The target was a BolA/IbaG family iron-sulfur metabolism protein, possibly just one domain of it. The site for the binder, a nanobody, spanned a patch of strands, neighbouring helical residues and the C-terminal tail. Everything said here about structures and binding was computed, not measured.

Target sequence: MKVTPDNVKGYIQQGLECEYIEVDGDGRHFDAVIVSKAFEGKGLLQQQRLVFQVLGDRMEIIHALSMQTFTPEQWAKRA

Starting nanobody: QVQLVESGGGLVQAGGSLRLSCAASGFTSSIQVMGWYRQAPGKEREFVAAILTFGGLTYYADSVKGRFTISRDNAKNTVYLQMNSLKPEDTAVYYCAVYVPSKRSGLLSTSYWGQGTQVTVSS

Predicted starting complex, target first:
């Protein structure tokens, strides 16, 4: 099965409510930007771990995923 | 061509009010965040307020909570900053900032900044 950026986005959204999410990639290497209230109170490592937990075994077909995770407040205060 | 046009700055006495506006035009991508920053002489630029275009959530610096209100007009891509109970320490150049998505891998977003509008609060 060929994995697309839209597939990866959908997999994340199935287990995580996102105020904003975008995924880009070439089918082998993917980059994601994820904004979720679920990240509140978590450090960066904990936020990314949550996303990997949501993806579970699907990481086997995604191959490579880099991500930037934000709470809505972190997202709003970017500069 | 992308443009951010700020207005509403000026000179006001302490306790007074001003309303800043920032009209955004020429954007082809959806704007994610609209906000205000300020910079006083000799200080670093600091966050004042922001509004997320998705969901309408607002955030403020602690120093302005309860005095300033950010809002926007979705139809005009215009953001406003209502500044009440102004203090001399609010004196600064106020910059509008707009964040849009970046398509480039590893980038969060592209930011655009206005030229700034001076706000001076006299004691």
């Amino acid at each position: 099965m060929k994995v697309t950026p839209d597939n990866v986005k959908g997999y994340i959204q199935q287990g995580l409510e996102c105020e904003y999410i975008e995924v880009d990639g070439d089918g082998r290497h993917f980059d994601a930007v994820i904004v979720s209230k679920a990240f509140e109170g978590k450090g960066l490592l904990q936020q990314q771990r949550l996303v990997f937990q949501v993806l579970g075994d699907r990481m086997e077909i995604i191959h490579a995923l880099s991500m930037q995770t934000f709470t809505p407040e972190q997202w709003a205060k970017r500069a | 061509q992308v443009q951010l046009v700020e207005s509403g700055g000026g000179l006001v006495q302490a306790g007074g009010s001003l309303r800043l506006s920032c009209a955004a035009s020429g954007f082809t991508s959806s704007i994610q965040v609209m906000g205000w920053y300020r910079q006083a002489p000799g200080k670093e630029r600091e966050f004042v307020a922001a509004i997320l275009t998705f969901g309408g959530l607002t955030y403020y610096a602690d120093s302005v909570k309860g005095r300033f209100t950010i809002s926007r007009d979705n139809a005009k891509n215009t953001v406003y900053l209502q500044m009440n109970s102004l203090k001399p320490e609010d004196t600064a150049v106020y910059y509008c900032a707009v964040y849009v998505p970046s398509k480039r891998s590893g980038l969060l977003s592209t930011s655009y900044w206005g030229q700034g509008t001076q706000v001076t609060v006299s004691s």

Numbering is sequential along each chain, with no antibody scheme. Every replacement was made in the binder and compared with the template, meaning the best design so far, initially the starting nanobody.

The first variant was Y59P/P101R/K103G/L108F. Tyr59 in CDR2 lay against target Pro72, Glu73 and Ala76. In CDR3, Leu108 touched target Gln68, while Pro101 and Lys103 had no stable partner. The variant was predicted to grip more loosely than the template. No reliable pose emerged, and although losing the tyrosine ring may have mattered, no single replacement could be blamed.

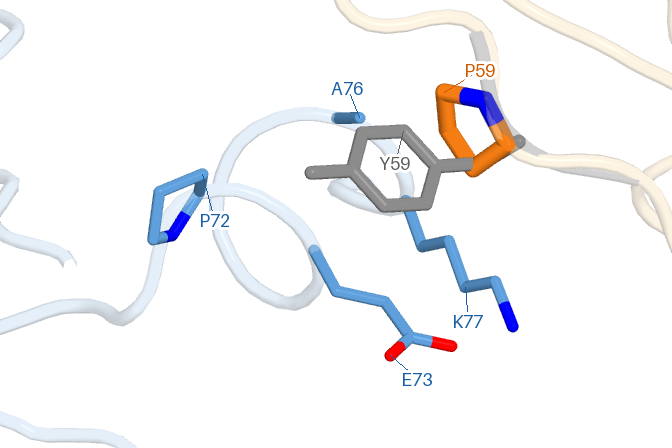
Y59P laid onto the earlier pose near target Pro72, Glu73 and Ala76, with the old side chain gray, the new one orange and target residues blue. In every panel, a dashed line is a polar contact in that particular model; some don't hold up in repeat predictions, and the text doesn't count them.

Q32Y/V33W changed CDR1, where Gln32 hydrogen-bonded to target Tyr20 and Arg78 and leaned on Trp75, and Val33 met target Ala76. Relative to the template, it was predicted to bind worse. Its placement was uncertain, perhaps because two large rings crowded a close-fitting spot.

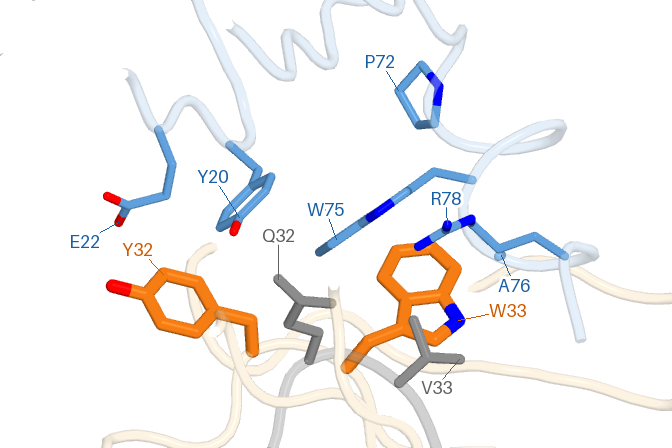
Q32Y/V33W with target Tyr20, Trp75, Ala76 and Arg78.

Y59K alone swapped the ring covering target Pro72, Glu73 and Ala76 for a flexible, charged chain. In the model, this left the binder worse at binding, with no dependable pose. Lysine might have paired with Glu73, but the broad packing face of tyrosine apparently mattered more.

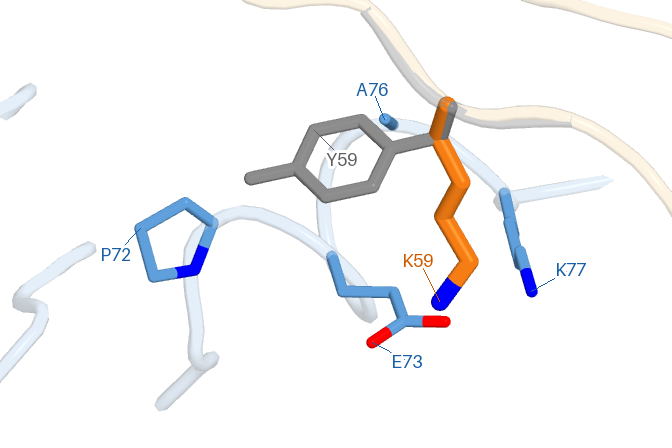
Y59K laid onto the earlier pose beside target Pro72, Glu73 and Ala76.

Next came L52P/S105F. Leu52 in CDR2 rested on target Pro72 and Ala76, and Ser105 in CDR3 had no lasting contact. The predicted outcome was a decline in binding. The complex was poorly defined; proline could have distorted CDR2, though the phenylalanine could not be cleared.

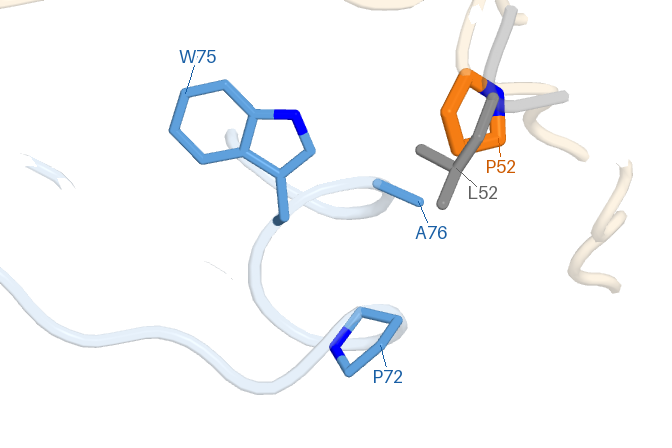
L52P near target Pro72, Trp75 and Ala76.

Y59K/L107V replaced the helix-covering Tyr59 along with CDR3 Leu107, which only grazed target Val33. Against the template, the computed verdict was worse. Again there was no trustworthy pose, so the valine evidently did not rescue Y59K.

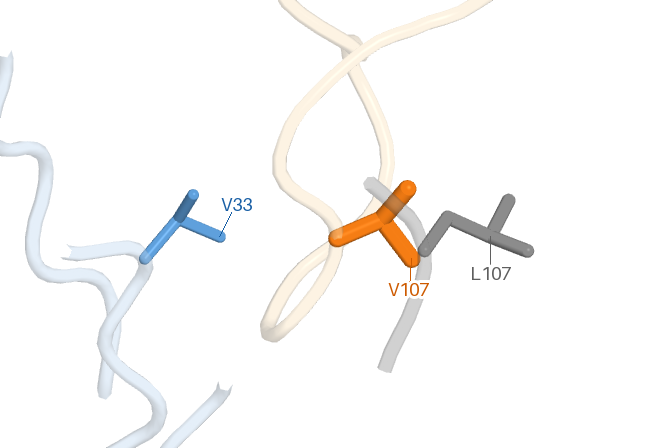
L107V laid onto the earlier pose beside target Val33.

S105T/L108S altered the unengaged Ser105 and the leucine on target Gln68. With both in place, the binder was expected to hold about as tightly as the template, which stayed. Thr105 reached target Asp24, but Ser108 made no steady contact and binder Gln32 lost its hydrogen bond to target Tyr20. Gains and losses may have cancelled.

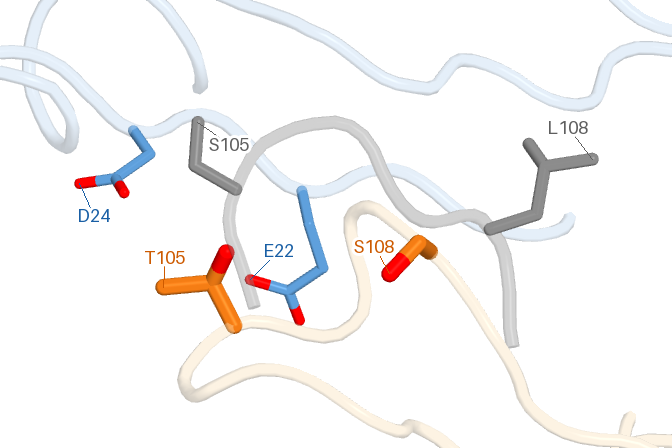
S105T/L108S near target Glu22 and Asp24, with the old binder laid onto the new pose.

L108F by itself put a ring where leucine met target Gln68. Compared with the template, predicted binding was about the same. Phenylalanine touched that same glutamine, so the extra bulk seemingly found nothing more to hold.

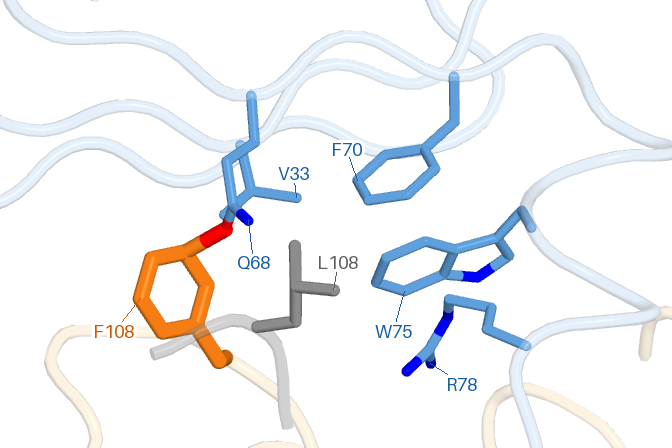
L108F with target Gln68 and nearby Val33, Phe70 and Trp75.

F54L/L108W changed that leucine on target Gln68 together with CDR2 Phe54, which brushed target Glu19 and Tyr20. The modelled binder appeared no better or worse. Trp108 still lay on Gln68, Leu54 skimmed Glu19, and binder Gln32 lost its hydrogen bond to target Arg78. Position 108 looked tolerant of very different sizes.

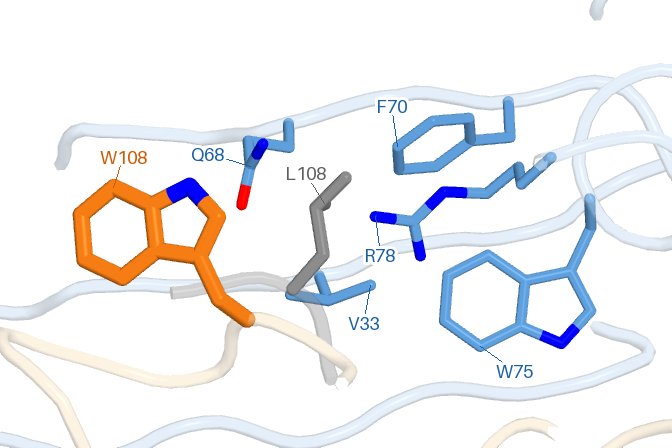
L108W with target Gln68, Phe70 and Trp75.

In Y59R/L107I/L108F/S109N, the binder residues replaced were Tyr59 on the target helix, Leu107 near target Val33, Leu108 on target Gln68, and Ser109, hydrogen-bonded to target Arg78. The result was a drop in predicted binding, without a convincing pose. L108F had been neutral alone, which pointed toward the others, particularly the loss of Tyr59.

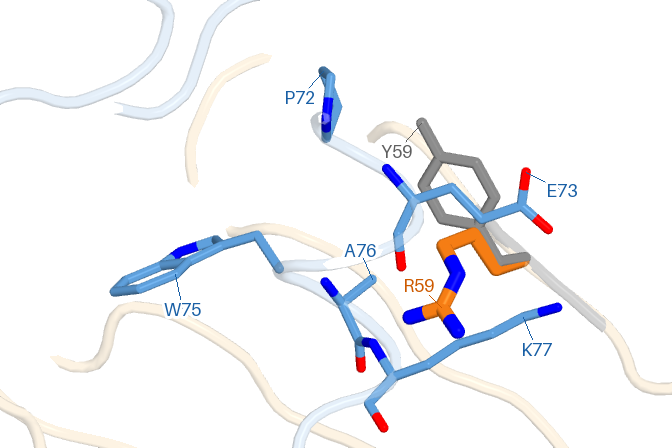
Y59R laid onto the earlier pose near target Pro72, Glu73 and Ala76.

Y99L replaced a CDR3 tyrosine that sat against target Arg78 and Ala79 and hydrogen-bonded to the Arg78 backbone. It came out better in the prediction and became the template. Leucine kept both packing contacts without the hydrogen bond, suggesting that a compact nonpolar group suited the tail better than a long ring with a hydroxyl.

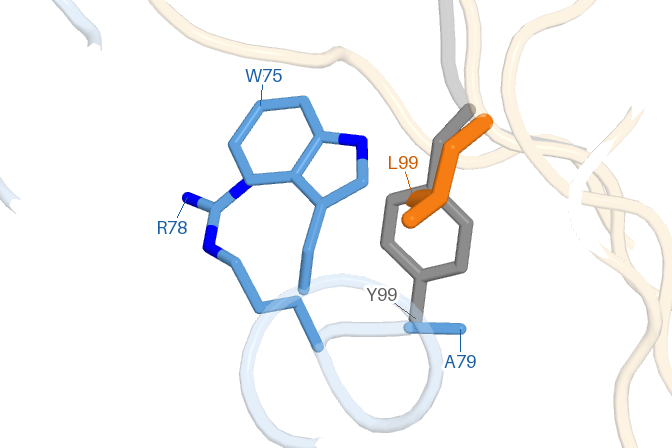
Y99L beside target Trp75, Arg78 and Ala79.

L52G removed the side chain lying on target Pro72 and Ala76. The binder was then predicted to grip far more loosely than the template, and could not be placed with confidence. Glycine likely left a gap over this nonpolar patch and made CDR2 floppier.

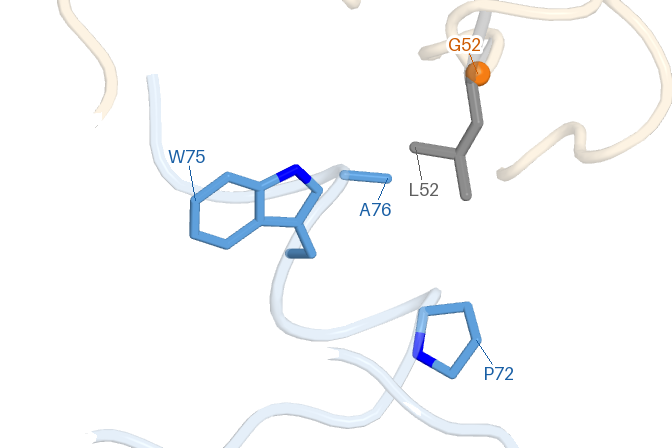
L52G laid onto the earlier pose near target Pro72, Trp75 and Ala76.

L57W/Y59M changed CDR2 Leu57, which contacted target Lys37 and Pro72, and Tyr59, on target Pro72, Glu73 and Ala76. Relative to the template, it was expected to bind far worse. No clear pose formed, possibly because both residues around the target proline had changed shape at once.

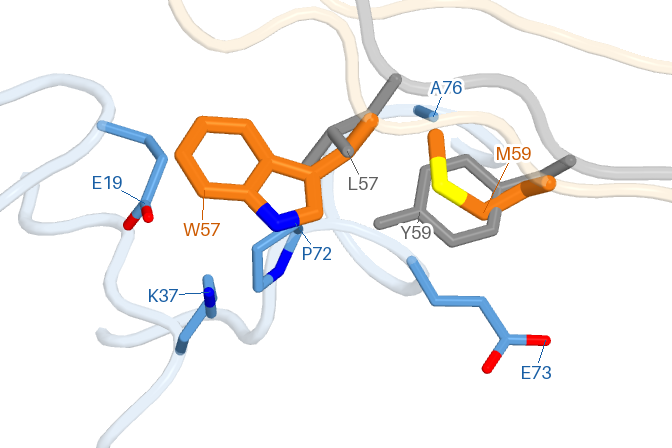
L57W/Y59M around target Lys37, Pro72, Glu73 and Ala76.

L52F/A97V/S105G/L108F involved Leu52, on target Pro72 and Ala76, and three CDR3 residues with only glancing contacts: Ala97 with target Ala79, Ser105 with Asp24, and Leu108 with Gln68 and Arg78. In the model, binding appeared weaker and the pose was unreliable. Phenylalanine may have fitted poorly at 52, but that was not tested alone.

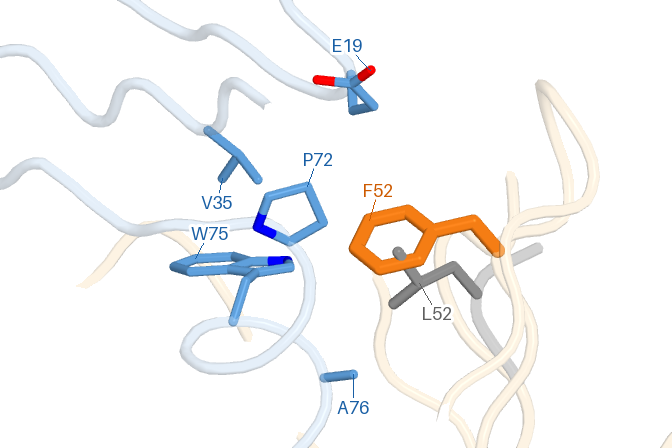
L52F near target Pro72, Trp75 and Ala76.

G106F/S111T was made in CDR3, where Gly106 had no steady partner in this template and Ser111 just reached target Ala79. The computed outcome was an improvement, and both replacements were carried forward. Phe106 spread across target Glu22, Val23, Asp24, Asp31, Ala32 and Val33, while Thr111 remained marginal and binder Gln32 lost its bond to target Tyr20. Covering the strands was the likely benefit, though the two replacements were not separated.

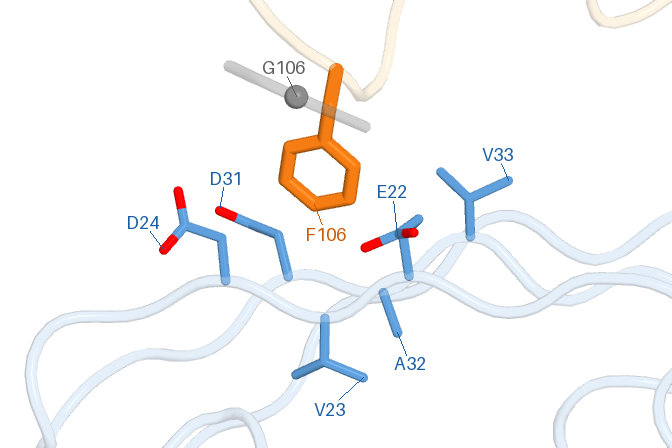
G106F over target Glu22, Val23, Asp24, Asp31, Ala32 and Val33.

P101L replaced a CDR3 proline that made no consistent contact. Against the new template, predicted binding was far worse. Leu101 did reach target Tyr20 and Trp75, and Thr111 settled on target Ala79, but binder Gln32 lost its bond to target Arg78 and Leu99 came off Ala79. Removing the proline may have reshaped the loop at the expense of existing contacts.

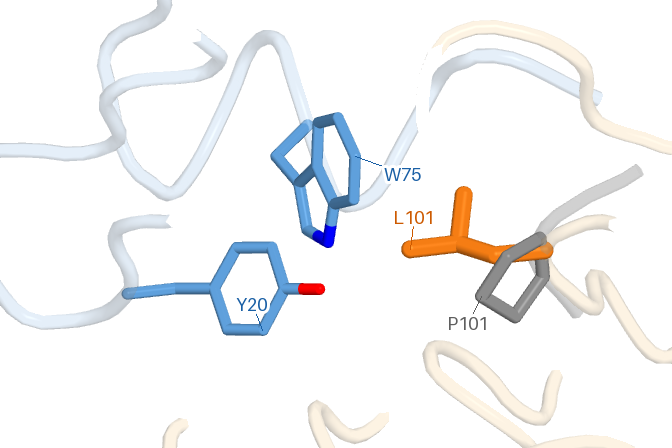
P101L beside target Tyr20 and Trp75.

L99D put a carboxylate where leucine packed against target Arg78 and Ala79. The grip was expected to be far looser than the template's. Asp99 hardly reached either residue, although binder Leu107 and Thr111 gained contacts with target Ala32 and Ala79, respectively. Despite the nearby arginine, the position apparently needed nonpolar bulk more than an opposite charge.

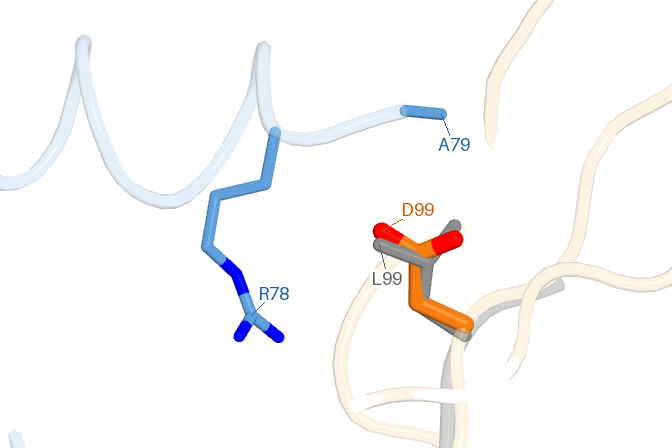
L99D beside target Arg78 and Ala79.

A50L/Y59W/F106Y/L107N touched both parts of the site. In CDR2, Ala50 met target Ala76 and Tyr59 covered the helix; in CDR3, Phe106 lay across the strands and Leu107 contacted target Asp31 and Val33. This variant was predicted to bind far worse than the template, and had no credible pose. Crowding at the helix and added polarity over the strands were both possible causes.

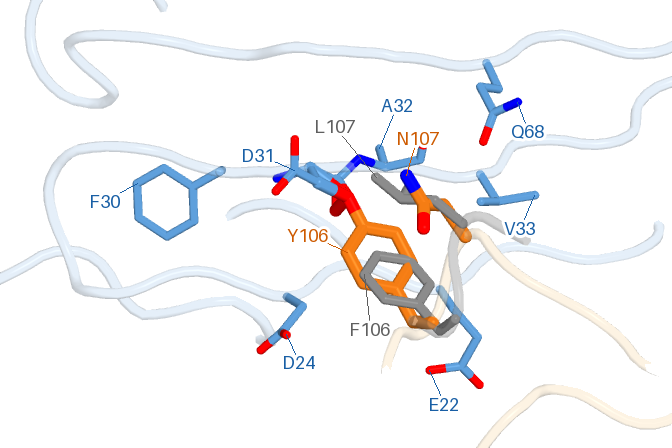
F106Y/L107N near target Glu22, Asp24, Asp31, Ala32 and Val33.

S29D/S109T changed CDR1 Ser29, which had no regular contact, and Ser109, hydrogen-bonded to target Arg78. Modelled binding appeared neither better nor worse, so the template stayed. Asp29 remained unengaged, and threonine kept the hydrogen bond, presumably through its own hydroxyl.

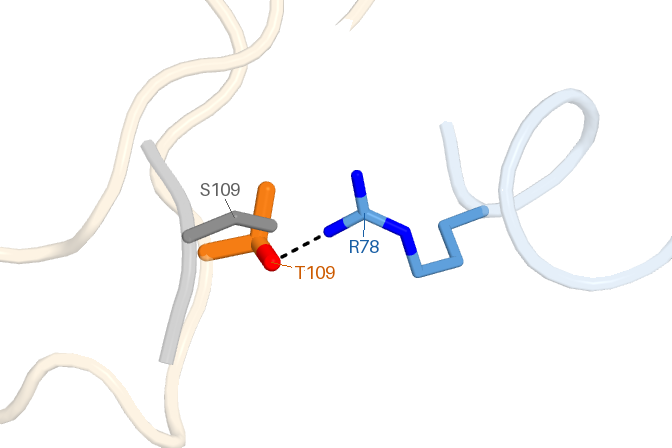
S109T with target Arg78.

S29D/G55N/P101L/F106G replaced Ser29, CDR2 Gly55 and Pro101, none steadily touching the target, plus the strand-covering Phe106. The predicted outcome was a large improvement, making this the template. Leu101 packed on target Tyr20, Glu22 and Val33. Asp29 stayed free, Asn55 grazed target Glu19, and Gly106 only skimmed target Asp24 and Asp31. Binder Gln32 traded its bond to target Arg78 for bonds to Tyr20 and Trp75, while binder Leu52 and Leu57 lost contact with target Trp75 and Pro72, respectively.

Since P101L alone had fared badly alongside Phe106, its effect evidently depended on context. Removing the ring may have let CDR3 settle differently, with Leu107 now covering the strands, but no replacement could be credited alone.

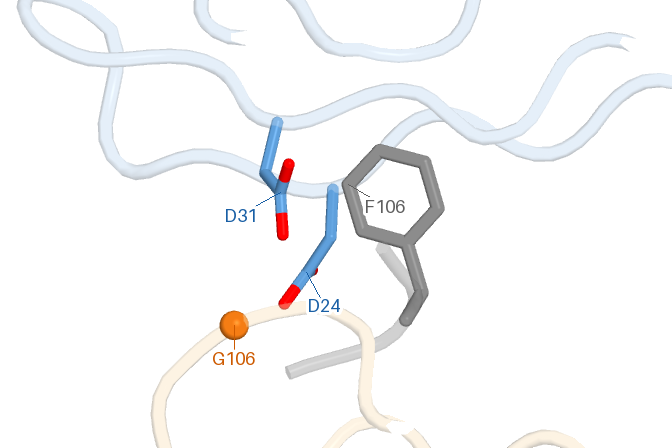
F106G near target Asp24 and Asp31, with the old binder laid onto the new pose.

That variant was the best overall, with a confidently modelled interface and far better predicted binding than the start. It carried S29D/G55N/Y99L/P101L/S111T, with position 106 back to glycine.

Final nanobody: QVQLVESGGGLVQAGGSLRLSCAASGFTDSIQVMGWYRQAPGKEREFVAAILTFNGLTYYADSVKGRFTISRDNAKNTVYLQMNSLKPEDTAVYYCAVLVLSKRSGLLSTTYWGQGTQVTVSS

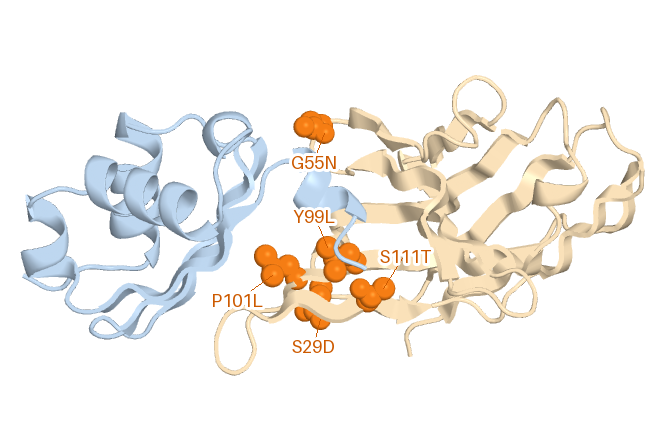
The whole final complex, with the target pale blue, the binder pale orange and side chains that differ from the start as orange spheres.

On the target helix around Pro72 and Ala76, the predictions favored keeping the binder's Leu52 and Tyr59, with small Val33 and Ala50 alongside. Every variant that altered these lost a dependable pose, though only Y59K and L52G were tested singly. At the target's Arg78 and Ala79 tail, they favored a compact nonpolar side chain at binder position 99 and accepted either small hydroxyl residue at 109. Binder Gln32 supplied hydrogen bonds to target Tyr20 and Trp75.

Over the target strands, the predictions favored hydrophobic cover from CDR3, supplied best by Leu101 and Leu107 with glycine at 106, while binder Lys103 formed a salt bridge to target Glu22. Positions 29 and 108 seemed to offer little. The things to avoid were lysine at 59, a missing side chain at 52, aspartate at 99, and Leu101 combined with Phe106.